The target is a family 1 glycosyl hydrolase from Streptomyces mirabilis.

Target sequence: MEFYPKAVYDAVNLVHDEYGWTGPIYITENGTVDADGADPFDDQERIRYVRGFLEWTARAIDEGADVRGYYLWSLLDNYEWSAGFSKRFGIVHIDPDTLERKPKASFEWYRDVIAHRRLDV

Starting minibinder sequence: MIIEFDNREEALDALRAAIAAARAAGETRPITLIFNPDTGERPRYEYQIIISNDPDVPPVIRLRQYRR

Backbone model:
């Protein structure tokens, strides 16, 4: 699957329309790795990815789906789950030598998204 | 709704059949369907829909991209 943020909308609709589930739905792990060769702090590709998925999630909600949670993967950079090699999924960069934490552009963008979402409800 | 996943109709039918069979047998463990059209040596996506037969357990959607 290439970059296809409609996938979250299709998944929600499959659960709702095909399996008839009308209760709560949770999106528990949504995110992408750092783009190869890109700036590790100005992670515009991640912002584009997450924005697209949130827009399609919001559309599903507007159409009546009971999506009660969206959880970005991940706050901090770490090893990918059980993969055994380092992939950076975080919106906060971790220096492997000093363990310093530094927000990426996606962190500040995501904070603004959260603030505006609460104001829109 | 029209879903763009044309090659995924068989997967959707398989998931529906698996849910029905599990409910008939009393199975309550989650059923996971993974769509991974770029298998093998290509970039990988993790696209999971996790649905339990237990009516008190909400479905979970997980969409992660490991693109290089």
């Amino acid at each position: 699957m290439e970059f296809y943020p409609k996938a979250v909308y299709d998944a929600v609709n499959l659960v709702h329309d095909e399996y008839g589930w009308t209760g709560p739905i949770y999106i528990t792990e949504n995110g992408t790795v750092d783009a190869d060769g890109a700036d590790p702090f100005d992670d515009q590709e991640r912002i584009r990815y997450v924005r697209g998925f949130l827009e399609w999630t919001a559309r599903a909600i507007d159409e009546g789906a009971d999506v009660r949670g969206y959880y970005l993967w991940s706050l901090l950079d770490n090893y990918e789950w059980s993969a055994g090699f380092s992939k950076r999924f975080g919106i906060v960069h971790i220096d492997p030598d000093t363990l310093e934490r530094k927000p990426k552009a996606s962190f500040e963008w995501y904070r603004d998204v959260i603030a505006h979402r609460r104001l829109d409800v | 709704m029209i879903i763009e996943f044309d090659n995924r109709e068989e997967a959707l039918d398989a998931l529906r059949a698996a849910i029905a069979a599990a409910r008939a047998a009393g199975e309550t463990r989650p059923i996971t369907l993974i769509f991974n059209p770029d298998t093998g040596e290509r970039p990988r996506y993790e696209y999971q829909i996790i649905i339990s037969n237990d009516p008190d357990v909400p479905p979970v959607i997980r969409l992660r991209q490991y693109r290089r």

Every structure and binding effect described here is computed, and none has been measured.

## Trial 1

E4D/L12F changes the binder's E4, which has no stable partner, and its helical L12, which rests on target L14. The variant is a comparable predicted binder, so the starting design remains the current lead. The larger F12 also reaches target D10, to no evident benefit.

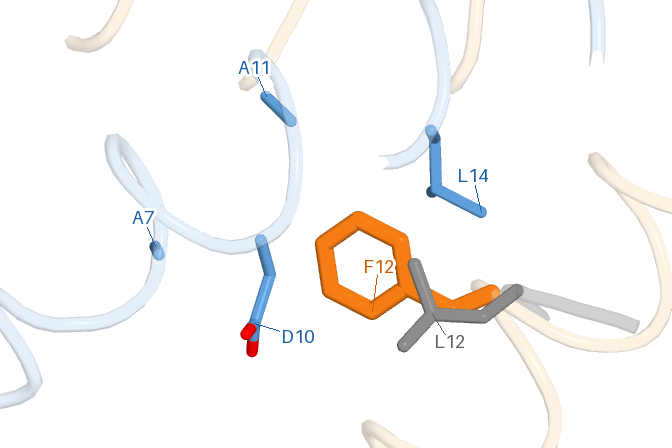
L12F beside target D10 and L14, with the old side chain gray, the new one orange and target residues blue. In every panel, a dashed line is a polar contact in that particular model; only those that persist from model to model count as bonds in the text.

## Trial 2

In R23K/P37D/I51L, only strand residue I51 starts with a partner, target Y19. This is a better predicted binder and becomes the current lead. K23 and L51 both meet that tyrosine, while binder R16 and I19 gain contact with target L14, and I19 with target E18. Closer helix packing may explain the gain, though no substitution is isolated.

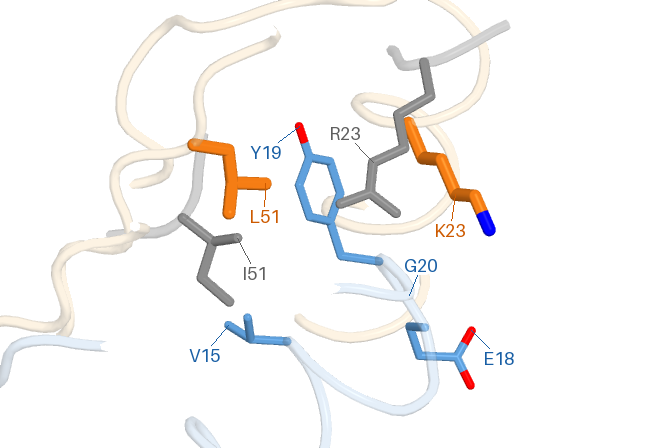
R23K and I51L around target V15, E18 and Y19.

## Trial 3

A25S/T28D alters a helix and a loop position, neither engaging the target. Predicted binding is essentially unchanged, and the current lead stays. Both new side chains remain outside the interface.

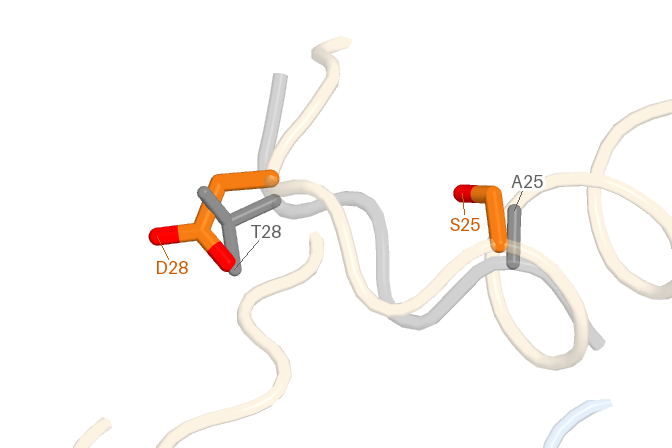
A25S and T28D, with no target residue nearby.

## Trial 4

R16H/A20D/R62F replaces R16, salt-bridged to target E18; A20, which grazes that glutamate; and R62, which contacts target T28 and E29. The result is a poorer predicted binder, with no reliably placed complex. Removing two arginines and adding a carboxylate probably suits these acidic patches badly.

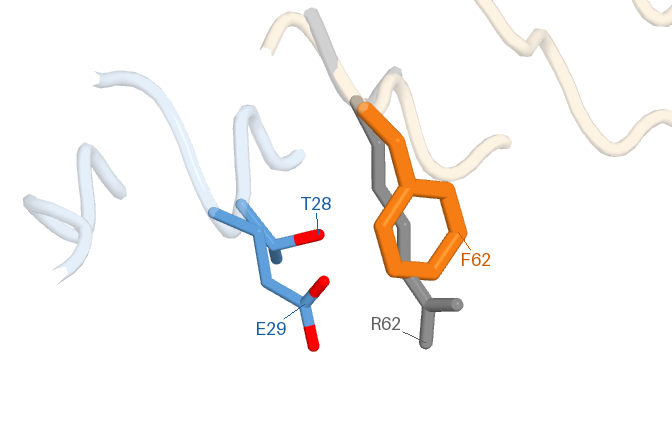
R62F next to target T28 and E29.

## Trial 5

R8Q/L15D/I49H/L51N changes residues lying against target Y4, L14, A11 and Y19, respectively. It gives a far poorer predicted binder. Its pose is uncertain, but polar groups plausibly spoil the largely hydrophobic face that covers the target helix.

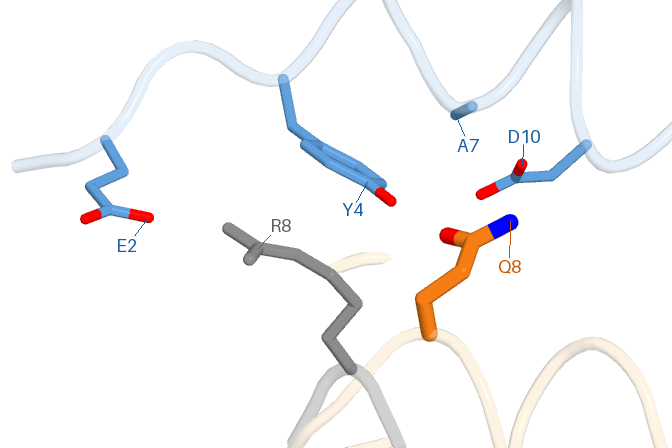
R8Q near target E2, Y4, A7 and D10.

## Trial 6

L51I/P58F/V60S/I61R centres on the approach to the binder's last strand and its first residues. L51 touches target Y19, P58 target P24 and Y26, V60 target T28, and I61 target A11, V12 and I25. The variant is a poorer predicted binder and cannot be positioned with confidence. Arginine in the nonpolar site of I61 is a likely, unproven cause.

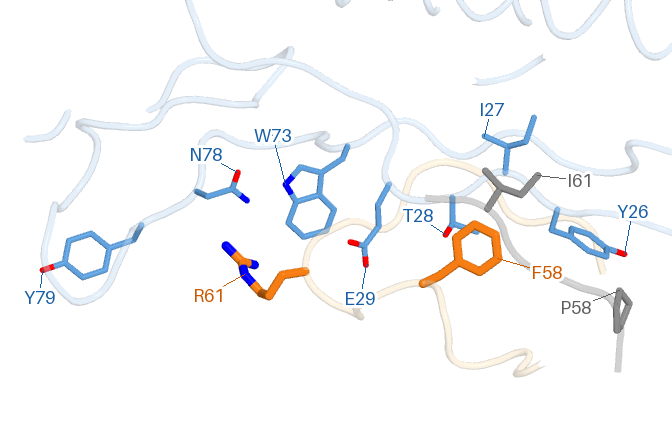
I61R and P58F overlaid on the earlier pose, near target Y26, I27, T28 and E29.

## Trial 7

N53Y/R62N replaces a loop asparagine that brushes target Y19 and the arginine beside target T28 and E29. A poorer predicted binder results. Y53 finds no lasting partner, while N62 hydrogen-bonds to target T28 and the backbone of E29. Those bonds may not make up for a positive charge near the glutamate.

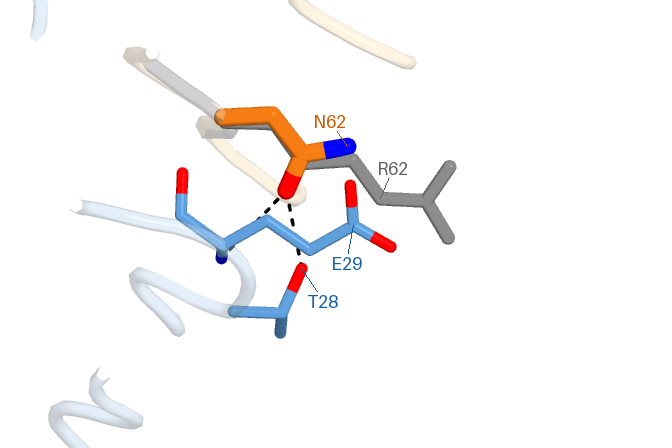
R62N beside target T28 and E29.

## Trial 8

T28D/P30R changes a loop residue and a second-strand proline, both clear of the target. The pair makes a better predicted binder and is carried forward. Neither new residue contacts the target, but binder L63 gains a backbone hydrogen bond to target E29 as some other contacts lapse. T28D made no evident difference in trial 3, so relieving the strand of proline may be what helps.

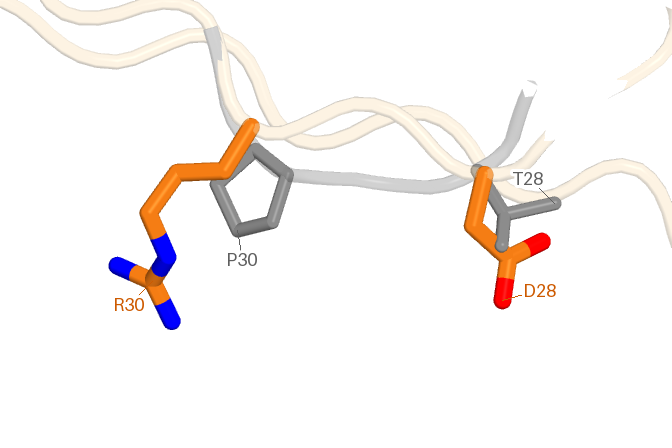
T28D and P30R, with no target residue in range.

## Trial 9

I2T/F5V/E9D/T39S involves only residues without stable target contacts. The variant takes over as the current lead, being a better predicted binder. The new residues also stay off the target, and although binder Q65 recovers a hydrogen bond to target T32, the contacts offer little explanation.

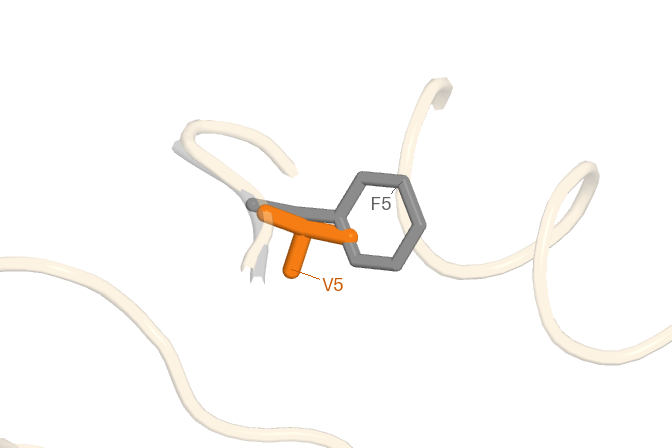
F5V, with no target residue close by.

## Trial 10

K23R/R42I replaces the lysine on target Y19 and a loop arginine salt-bridged to target E80. It is neither a better nor a poorer predicted binder, and is not kept. R23 adds hydrogen bonds to the backbone of target E18 and Y19, while I42 loses the salt bridge, so the effects may cancel.

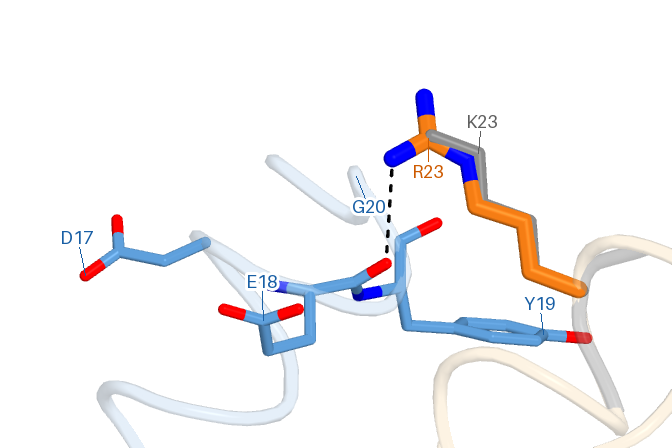
K23R beside target E18, Y19 and G20.

## Trial 11

E41D/Y45F/R62S/Q65Y changes the unengaged E41 and three hydrogen-bonding residues: Y45 to the backbone of target M1 and E2, R62 to target T28, and Q65 to target T32. This is a poorer predicted binder. Y65 preserves the strand pairing, but F45 lacks the bonding hydroxyl and S62 loses the salt bridge to target E29. Either loss could matter.

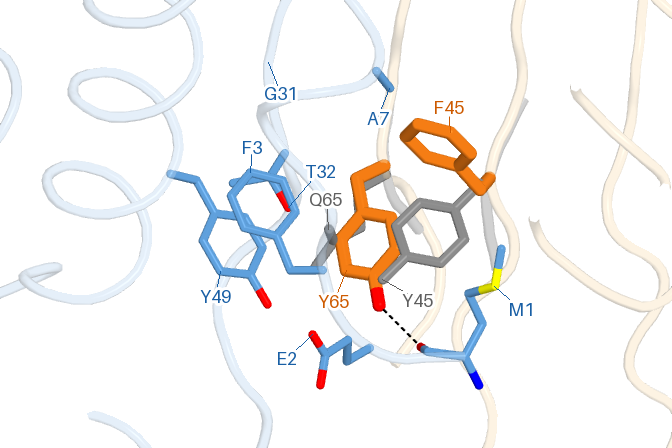
Q65Y and Y45F with target M1, E2, T32 and Y49.

## Trial 12

K23M/I49L alters the lysine on target Y19 and a strand isoleucine that skims target A11 and V15. Together they yield a poorer predicted binder. M23 still meets target Y19 and L49 settles against target V15, so the contacts do not explain the decline.

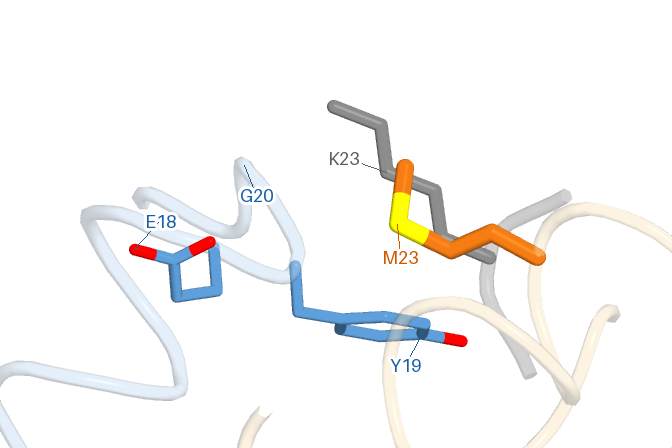
K23M near target E18, Y19 and G20.

## Trial 13

R8N/L51T replaces R8, which lies on target M1 and Y4 and pairs with target E2, and L51, which touches target Y19. The design is a poorer predicted binder. Both new residues keep the packing partners, but the salt bridge disappears. That loss, or less nonpolar surface against the tyrosine, may be responsible.

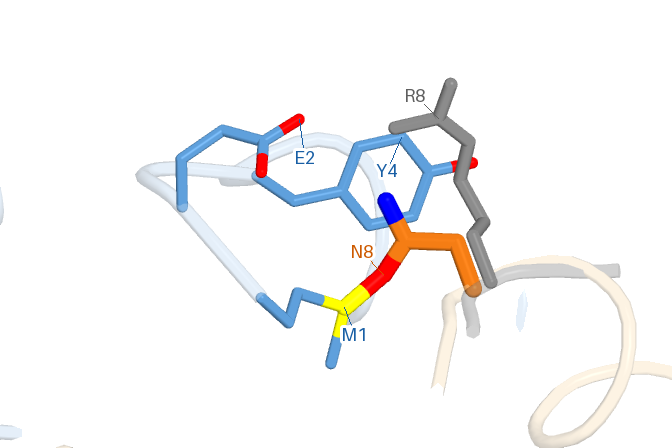
R8N with target M1, E2 and Y4.

## Trial 14

R8K/L15K/Y45K puts lysines at two positions holding the target's N-terminal loop and at L15, next to target L14. The outcome is a poorer predicted binder. K8 disengages, K45 touches target M1 without the former hydrogen bonds, and K15 brings charge against a leucine. Each plausibly costs something.

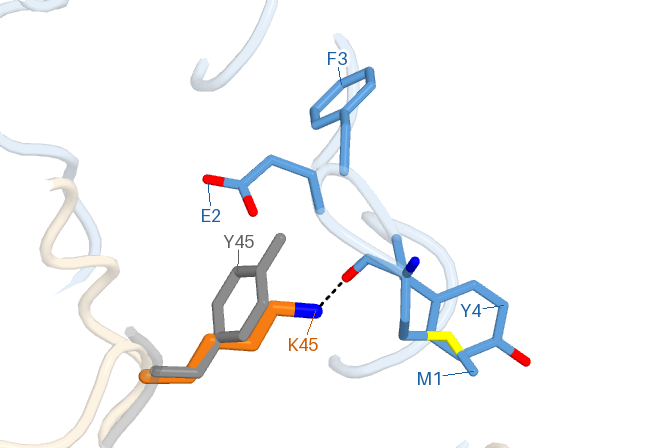
Y45K beside target M1, E2, F3 and Y4.

## Trial 15

Of the residues changed in N7T/S39T/P43L/L51I, only L51 touches the target, at Y19. The variant is an equivalent predicted binder, leaving the current lead in place. L43 just reaches target M1 and E2, and I51 keeps the tyrosine contact, suggesting that either aliphatic isomer serves there.

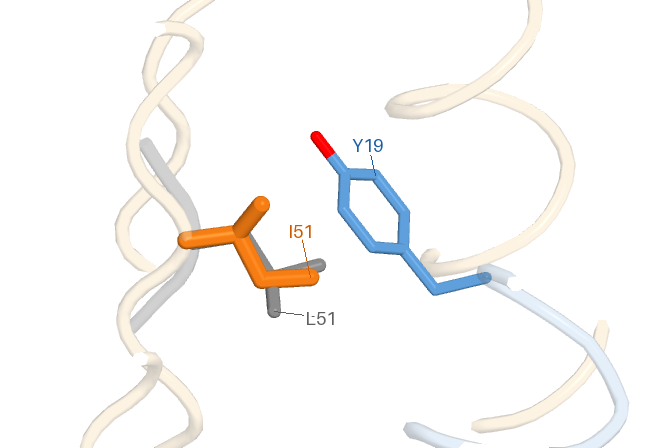
L51I against target Y19.

## Trial 16

R16D/Y47V replaces the arginine on target L14 and E18 and the strand tyrosine on target A7. This makes a far poorer predicted binder. D16 loses its partners, and V47 only grazes target A11. Charge reversal beside target E18 probably hurts, though losing the aromatic ring may contribute too.

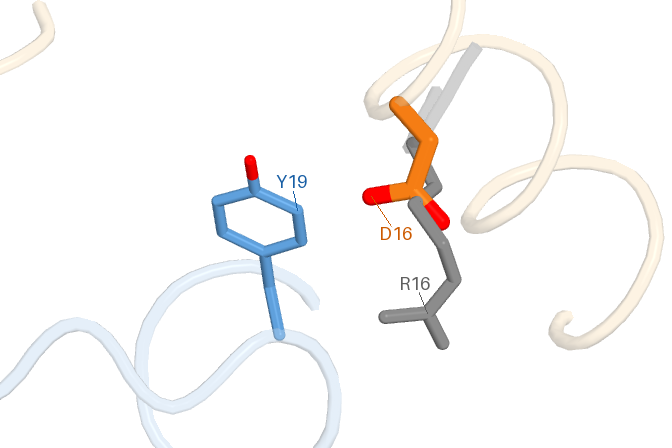
R16D with target Y19.

## Trial 17

Y45L/L51P/P59L/R64F changes Y45 at target M1 and E2, L51 at target Y19, P59 at target V15 and W21, and R64 at target E29 and W73. The variant is a much poorer predicted binder. L59 adds contacts, but L45 loses the hydrogen bonds and F64 loses both the salt bridge and the tryptophan contact. Proline at 51 may also distort its strand.

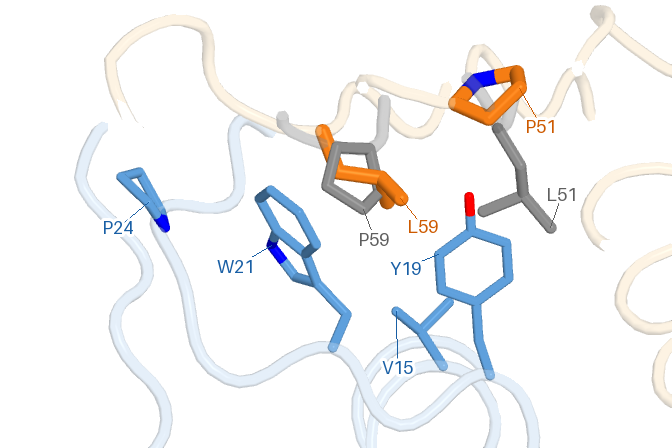
P59L and L51P among target V15, Y19, W21 and P24.

## Trial 18

R29A/P43V changes two strand residues with no persistent target contact. It is a better predicted binder and becomes the current lead. A29 stays off the target, while binder V43 and E41 take over contact with target M1 from binder R8 and F35. Valine may offer both nonpolar packing and a more regular strand, although its effect is not isolated, and leucine here brought no evident gain in trial 15.

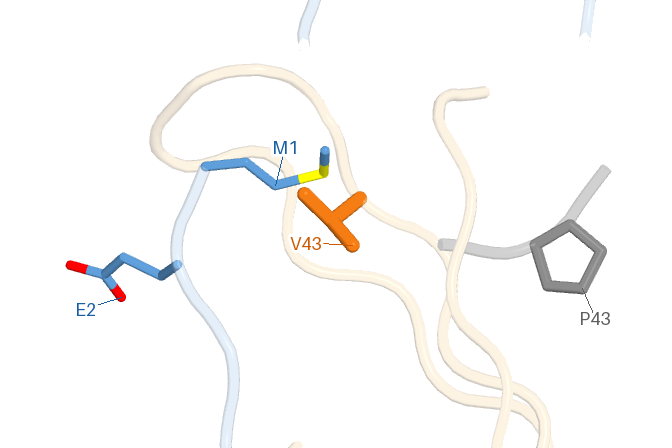
P43V beside target M1 and E2.

## The resulting design

The trial 18 design is the best overall and a far better predicted binder than the start, with a confidently modelled interface. It carries I2T/F5V/E9D/R23K/T28D/R29A/P30R/P37D/T39S/P43V/I51L.

Final sequence: MTIEVDNRDEALDALRAAIAAAKAAGEDARITLIFNDDSGERVRYEYQIILSNDPDVPPVIRLRQYRR

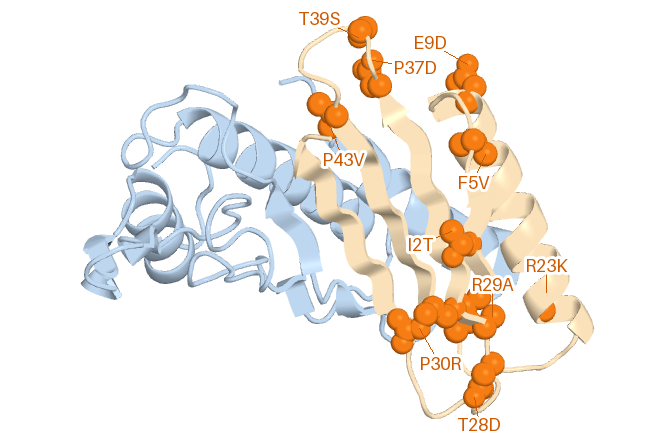
The final complex, with the target pale blue, the binder pale orange and side chains that differ from the start as orange spheres.

## What the target wants

The predictions favor a binder whose residues 59 to 65 pair backbone to backbone with target Y26 to V33. Binder P59, I61 and L63 supply nonpolar packing, while R62 and R64 complement target E29. Every variant replacing either arginine is a poorer predicted binder, though always with other substitutions present.

Against the target helix, the models favor hydrophobic side chains at binder 12, 15, 19 and 49, tyrosine at 47, and arginine at 16 for target E18. Target Y19 appears suited by leucine or isoleucine at binder 51 and lysine or arginine at 23. At the target's N-terminus, binder R8, V43 and the hydroxyl-bearing Y45 are preferred.

The predictions argue against charged or polar groups in the hydrophobic contacts, acids facing target E18, and possibly prolines within strands. The predicted gains come from keeping the central contacts while adjusting their edges and the supporting fold.